Scientist: The target is a bacterial acylphosphatase, a small enzyme that hydrolyses acyl phosphates. Its sequence is: MSEGAIRRRVVVWGGVQGVGYRWSCAREAGRLGVTGRVRNLGSGEVEIVAEGPRDAVESLVAWARHGPARAEVRGVDVTEEEPRGAIGFRVDS

The starting design is a 93-residue minibinder: SYPYVMYLLELARKGIDADRAADELIKLIEGADPDTLQDVAHKVKAIPSKEHKIRILKAAIAESAKYVDDPEEPAYKILYDQFKAQLARVLAE

Folding the sequences together gives this model.
Amino acid sequence: MSEGAIRRRVVVWGGVQGVGYRWSCAREAGRLGVTGRVRNLGSGEVEIVAEGPRDAVESLVAWARHGPARAEVRGVDVTEEEPRGAIGFRVDS
Amino acid sequence: SYPYVMYLLELARKGIDADRAADELIKLIEGADPDTLQDVAHKVKAIPSKEHKIRILKAAIAESAKYVDDPEEPAYKILYDQFKAQLARVLAE
Repeated sequence: MSEGAIRRRVVVWGGVQGVGYRWSCAREAGRLGVTGRVRNLGSGEVEIVAEGPRDAVESLVAWARHGPARAEVRGVDVTEEEPRGAIGFRVDS
Repeated sequence: SYPYVMYLLELARKGIDADRAADELIKLIEGADPDTLQDVAHKVKAIPSKEHKIRILKAAIAESAKYVDDPEEPAYKILYDQFKAQLARVLAE
């Protein structure tokens, strides 16, 4: 039984929309076994919600600071949240 | 830009200035990232003009075809196959 799952909300800004960020994020989450979602925000940011084992979530957050090759990440804001039992990793519009 | 692509897709869906919207979409599809192409794939279904659907899908096929063999960009093969299936369906209507 996996106990100690963590959940983080990551907001990423910079040149991060229209660069394949969401697709790449979902692929990385799948590789790491992280659940949650990624979406574009109307203000130009990308929002990631990541849930899973601490080391897997930390790895996804570390990836998020750089993103795919076309991304120009200027910064991230990480907020801890209570785990909610997310299933799968979803890409939203 | 991403917001402009979504705007043009909505104009084409509504049949408002749709010839110009389709022309502009085709220009923006060149060089588009996988997230943008995936949004095109989802939204093109609702465009009422068969001719506009065909033109947009052909442009998306041409763009995704550039990278179908790139192992670092697996999204393009998935999108290429999806766009070809969509075009075949539209042509059969």

Which site does it cover?

Colleague: Mainly the target's loop from Gln17 to Gly20 and its helical residues Tyr21, Arg22, Trp23 and Arg27, along with Asn40, Arg70 and the last residues, Val91 to Ser93. Every structure and effect described here comes from computer prediction, not measurement.

Scientist: Each trial edits the parent sequence, meaning the best binder so far. Is Glu30 to Lys, with Ile47 to Phe and Pro71 to Glu, expected to enhance or reduce affinity?

Colleague: It is expected to reduce it, so the parent sequence stays. The variant has no reliable placement on the target. None of these loop residues has a steady target contact beforehand, so contacts don't explain the loss.

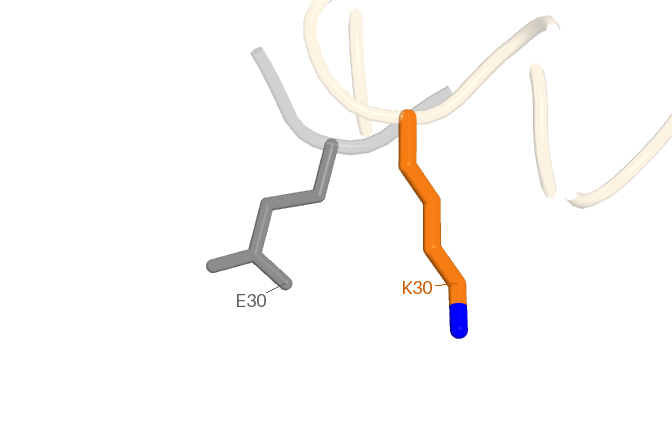
Glu30 to Lys, with the old side chain gray and the new one orange; target residues, blue in close-ups, are too distant to appear here. Here and below, any dashes link polar atoms that lie close in one sampled model; some don't hold up in repeat predictions, and the text doesn't count them.

Scientist: Is Tyr2 to Ala, Asp33 to Gln and Ile78 to Val a gain or a loss for binding?

Colleague: A large predicted loss, and the edits are dropped. In the parent sequence, loop residue Asp33 lies against the target's Gly18, Val19 and Gly20 and hydrogen bonds to the Gly20 backbone, while Tyr2 and Ile78 only graze the target. The variant's position is uncertain. Longer, uncharged glutamine may fit that loop poorly, though its effect isn't isolated.

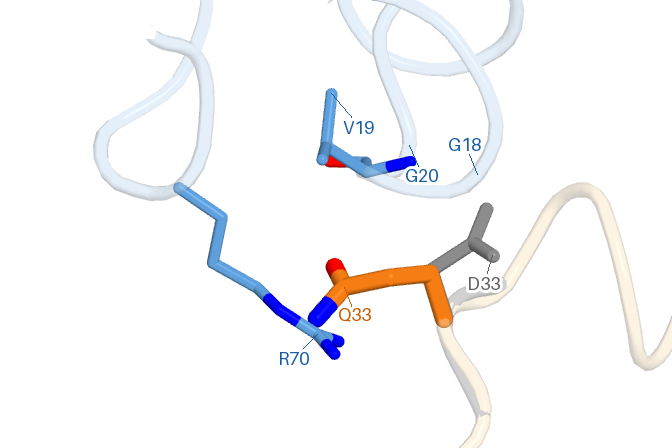
Asp33 to Gln, with target residues Gly18, Val19, Gly20 and Arg70.

Scientist: In the model, do Tyr2 to Gln, Asp35 to Trp and Ala75 to Ile tighten or loosen the complex?

Colleague: They loosen the modelled complex greatly and aren't kept. Asp35, in the binder's third helix, hydrogen bonds to the backbone of target Tyr21, Arg22 and Trp23 and forms a salt bridge with Arg22. A small carboxylate suits the exposed backbone amides at the start of a helix. Bulky tryptophan cannot take that role, which may be why no dependable arrangement remains, but the other edits could contribute.

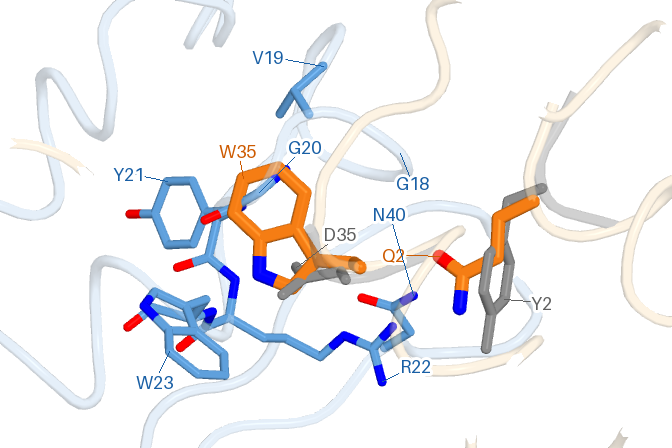
Asp35 to Trp and Tyr2 to Gln, with target residues Gly18 through Trp23 and Asn40.

Scientist: Should Ala46 to Ser, Ser64 to Ala and Tyr67 to His raise or lower affinity?

Colleague: They are expected to do neither, so the parent sequence stands. These positions in the third and fourth helices make no lasting target contact before or after.

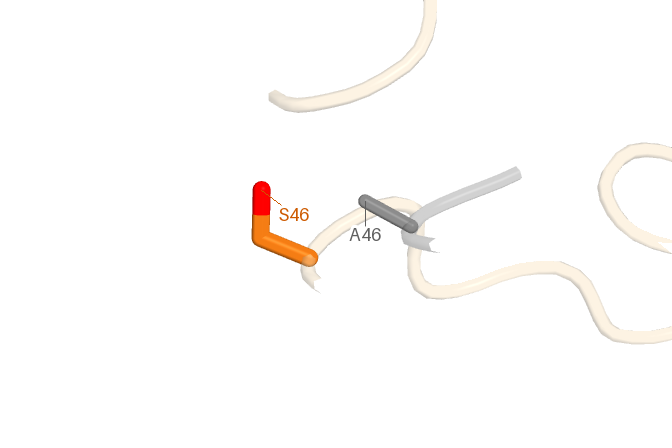
Ala46 to Ser, with no target residue near enough to draw.

Scientist: Is Pro3 to Arg with Ile47 to Phe a gain or a loss?

Colleague: Seemingly a loss for predicted binding, and the pair is set aside. Neither Pro3, in the first helix, nor Ile47 steadily touches the target, so the contacts don't say why this variant cannot be placed with confidence.

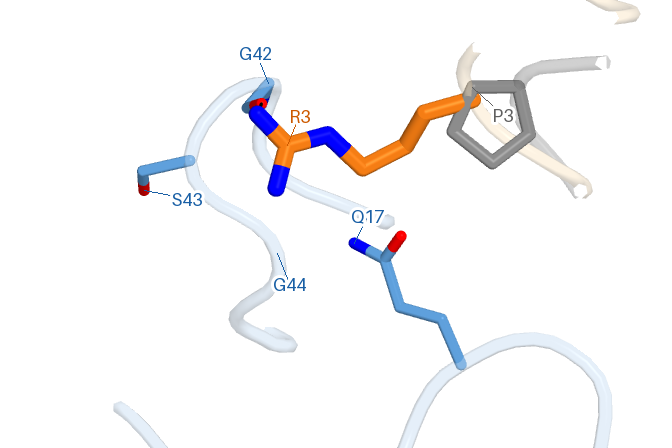
Pro3 to Arg, with target residues Gln17, Gly42, Ser43 and Gly44.

Scientist: Do Ala12 to Leu, Val44 to Ala and Asp70 to Asn tighten or loosen the complex?

Colleague: They tighten it in the model, and all three enter the parent sequence. They sit in the first helix, the third helix and a loop, without steady target contacts in either form. An indirect effect on the binder's shape is plausible, though no single edit can be credited. Binder Tyr2 now rests against target Gln17 and Gly18 and hydrogen bonds to Asn40, and binder Ile78 rests against target Trp23.

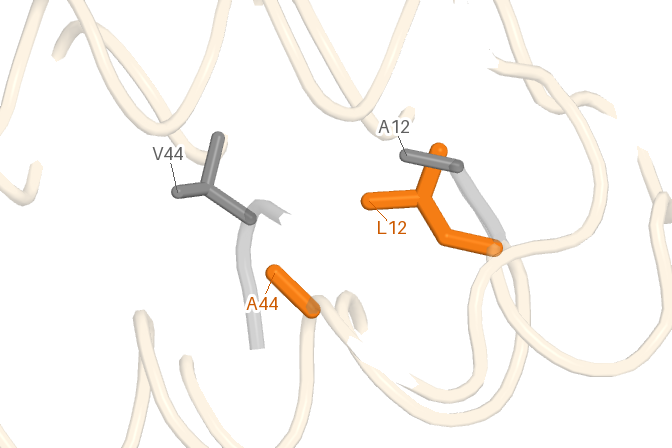
Ala12 to Leu and Val44 to Ala, with no target residue near enough to draw.

Scientist: Are Tyr2 to Leu, Asp33 to Glu and Pro74 to Gln expected to be affinity-enhancing or affinity-reducing?

Colleague: Strongly reducing, by prediction, so they are discarded. No clear binding mode survives. Leucine lacks the hydroxyl that tyrosine can offer target Asn40, glutamate may be too long for the target's Gly20 loop, and glutamine replaces a proline ring lying against target Arg27. Any of these could matter.

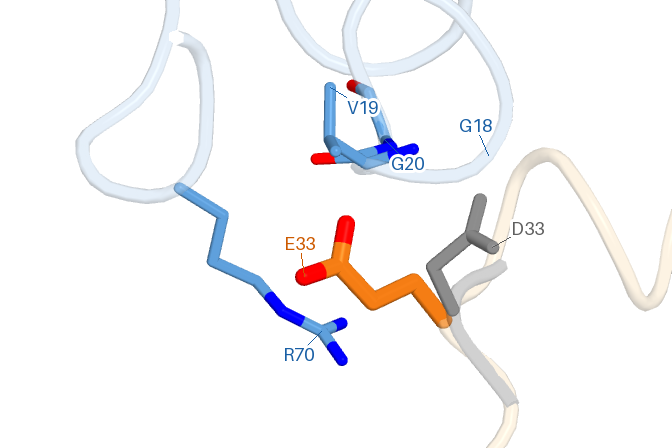
Asp33 to Glu, with target residues Gly18, Val19, Gly20 and Arg70.

Scientist: Does binding gain or lose from Tyr2 to His, Glu72 to Asp and Pro74 to Thr?

Colleague: It is predicted to lose heavily, leaving the parent sequence as it is. The variant has no trustworthy position. Loop residue Glu72 only brushes target Arg27, so the likelier causes are changing Tyr2, whose reach histidine cannot match, or Pro74, which may also brace the start of the fifth helix.

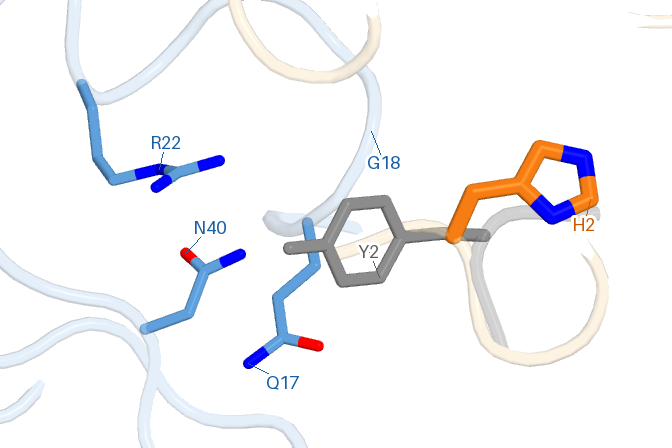
Tyr2 to His, with target residues Gln17, Gly18, Arg22 and Asn40.

Scientist: Is the complex tighter or looser with Tyr2 to Leu, Asp39 to Leu and Glu72 to Leu?

Colleague: Far looser in the model, and nothing carries forward. Asp39, in the third helix, forms a salt bridge with target Arg22, which leucine cannot do. Removing acids near the target's arginines, along with the Tyr2 hydrogen bond, may explain why the binder finds no settled place.

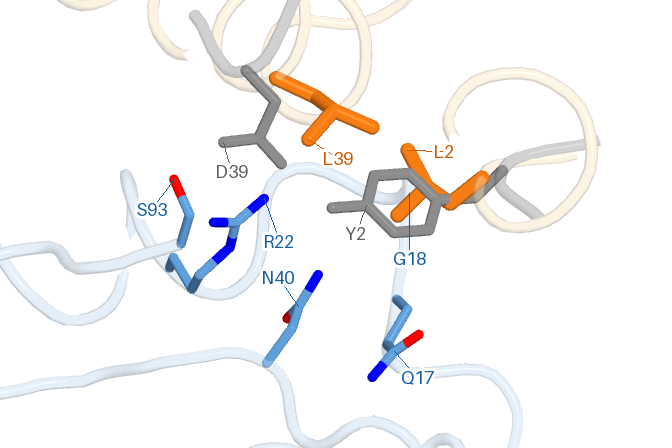
Tyr2 to Leu and Asp39 to Leu, with target residues Gln17, Gly18, Arg22, Asn40 and Ser93.

Scientist: Should Tyr2 to Glu, Gln38 to Arg and Asp39 to Thr enhance or reduce affinity?

Colleague: They are expected to reduce it sharply and are dropped. Binder Gln38 lightly touches target Trp23 and Val91 beforehand; the new contacts are too uncertain to describe. Adding a positive charge near target Arg22 while removing one of its acidic partners is probably unfavorable, although Tyr2 is again replaced too.

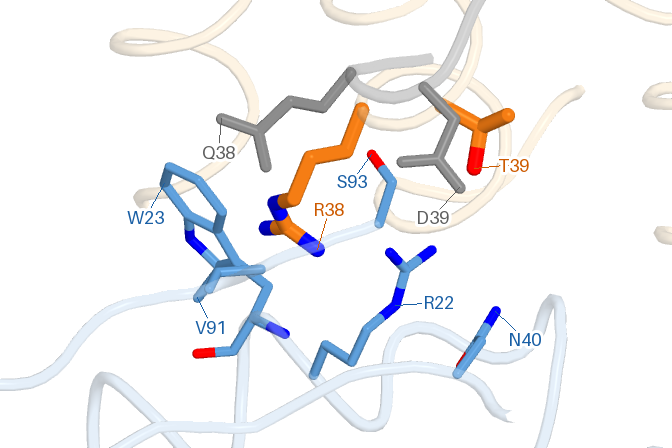
Gln38 to Arg and Asp39 to Thr, with target residues Arg22, Trp23, Asn40, Val91 and Ser93.

Scientist: In your view, is Asp33 to Glu, Ala75 to Leu and Ile78 to Lys a gain or a loss?

Colleague: A large computed loss, so the parent sequence holds. Ala75 and Ile78, in the fifth helix, both lean on target Trp23, whereas the variant cannot be reliably positioned. Charged lysine may suit that nonpolar patch poorly, and glutamate keeps the charge of Asp33 but perhaps not its fit.

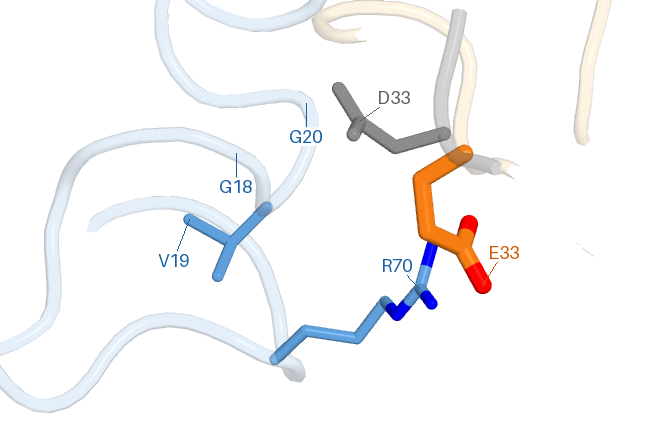
Asp33 to Glu, beside the target's Gly18, Val19, Gly20 and Arg70.

Scientist: Do Pro3 to Arg and Ala75 to Ile tighten or loosen the complex?

Colleague: They tighten the modelled complex, giving a new parent sequence. Ile75 meets target Trp23 as alanine does, and position 3 still has no steady contact, so the contacts don't reveal the cause. Both edits appear in earlier losing trials, a reminder that a losing combination doesn't condemn each member.

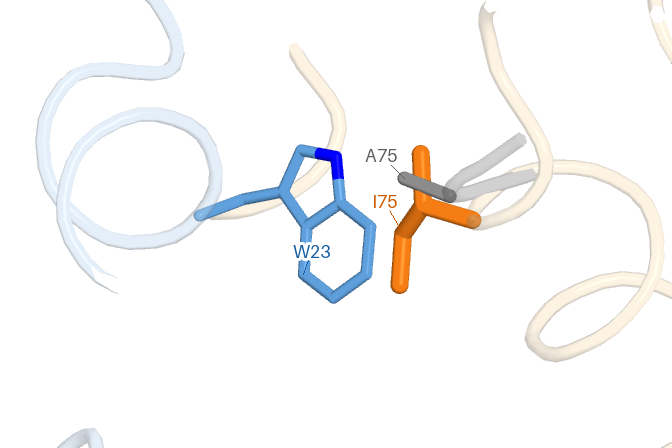
Ala75 to Ile, with target residue Trp23.

Scientist: Are Ile47 to Phe, Ala60 to Leu and Ile75 to Ala expected to raise or lower affinity?

Colleague: They are expected to raise it, and this becomes the parent sequence. Restored Ala75 still touches target Trp23, so isoleucine isn't required. Positions 47 and 60, the latter in the fourth helix, remain without steady contacts. Elsewhere, binder Pro34 newly packs against target Trp23, Gln38 hydrogen bonds to that tryptophan, and the Asp35 backbone hydrogen bonds to target Arg22. The edits may together adjust how the third helix sits. Given its earlier losing trials, any benefit of Phe47 would seem to depend on context.

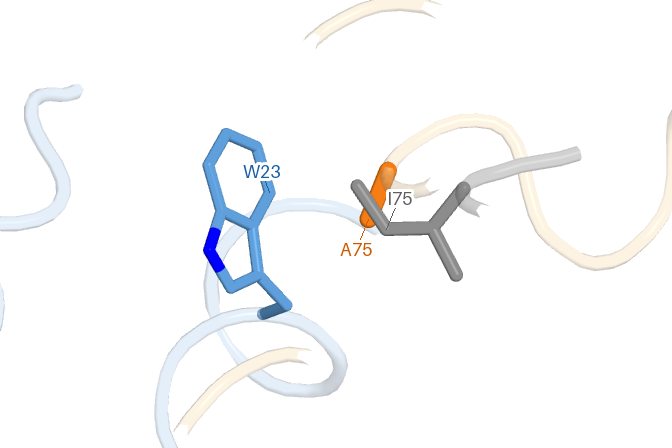
Ile75 to Ala, with target residue Trp23.

Scientist: Is Asp35 to Leu, Gln38 to Met and Ala75 to Leu a gain or a loss?

Colleague: A severe predicted loss, and it isn't kept. Asp35 holds the target's helix backbone and Arg22, while Gln38 hydrogen bonds to target Trp23, Ser93 and the Val91 backbone. Nonpolar side chains cannot reproduce that network, a likely reason the variant lacks a convincing placement. The share of Leu75 is unknown.

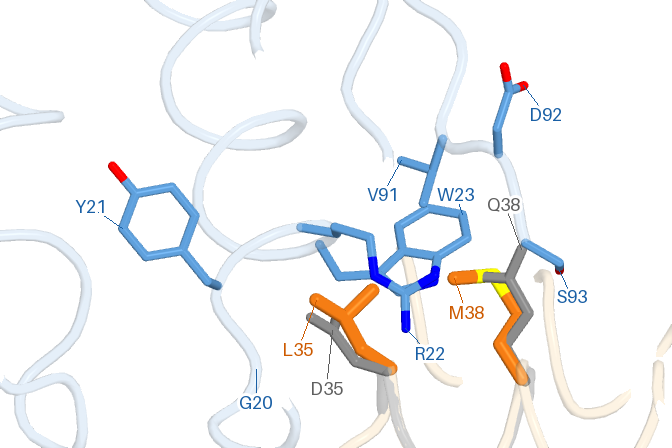
Asp35 to Leu and Gln38 to Met, with target residues Gly20 through Trp23 and Val91 through Ser93.

Scientist: Do Pro34 to Tyr, Asp39 to Gln and Glu73 to Tyr make the complex tighter or looser?

Colleague: Much looser, as modelled, so they are discarded. Asp39 and loop residue Glu73 form salt bridges with target Arg22 and Arg27 respectively, and the variant has no well-defined interface. Losing both charges probably hurts, and tyrosine may crowd target Trp23 where compact Pro34 fits.

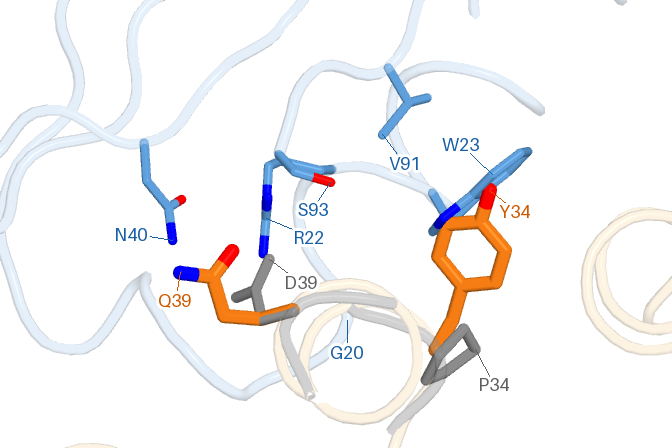
Asp39 to Gln and Pro34 to Tyr, with target residues including Gly20, Arg22 and Trp23.

Scientist: Should Gln38 to Phe, Glu73 to Phe and Ala75 to Ile enhance or reduce affinity?

Colleague: They are expected to reduce it greatly, and the parent sequence stays. Phe38 touches target Trp23 and Ser93 but lacks glutamine's hydrogen bonds. Phe73 merely skims target Arg27, without the salt bridge. Ile75 keeps contact with target Trp23, but binder Ile78 and Leu79 lose theirs. Extra nonpolar bulk apparently doesn't make up for the polar pairings.

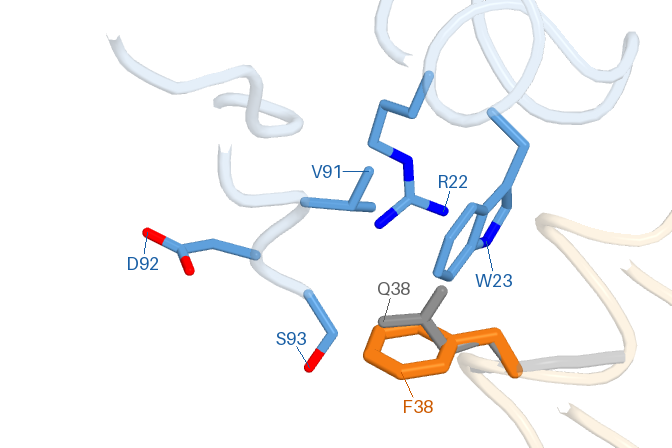
Gln38 to Phe, with target residues Arg22, Trp23, Val91, Asp92 and Ser93.

Scientist: Which design is best overall?

Colleague: The one carrying Pro3 to Arg, Ala12 to Leu, Val44 to Ala, Ile47 to Phe, Ala60 to Leu and Asp70 to Asn. Its predicted binding is far better than the starting design's, and its interface is modelled with confidence: SYRYVMYLLELLRKGIDADRAADELIKLIEGADPDTLQDVAHKAKAFPSKEHKIRILKALIAESAKYVDNPEEPAYKILYDQFKAQLARVLAE

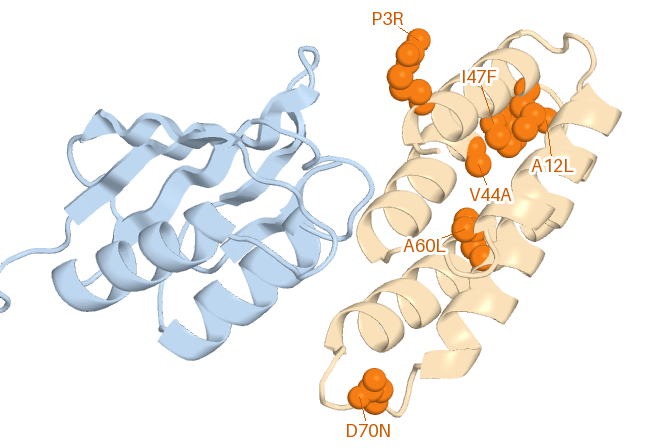
The whole final complex, with the target pale blue, the binder pale orange and side chains that differ from the start as orange spheres.

Scientist: What does this target want from a binder?

Colleague: The predictions favor short acidic side chains at binder positions 33 and 35, against the target's Gly18 to Trp23 stretch, and acids at 39 and 73 for target Arg22 and Arg27. They favor nonpolar Pro34, Ala75, Ile78 and Leu79 around target Trp23, with isoleucine also tolerated at 75, and a hydrogen-bonding glutamine at 38. Binder Tyr2 and Pro74 add contacts with target Asn40 and Arg27 respectively. Because the edits come in groups, these individual roles are inferences.

All the retained edits lie outside the steady contacts, so the predictions favor preserving this interface while varying the scaffold behind it. They disfavor combinations that lengthen or neutralize the contacting aspartates, replace Tyr2, add positive charge at 38 or 78, or trade polar partners for nonpolar bulk.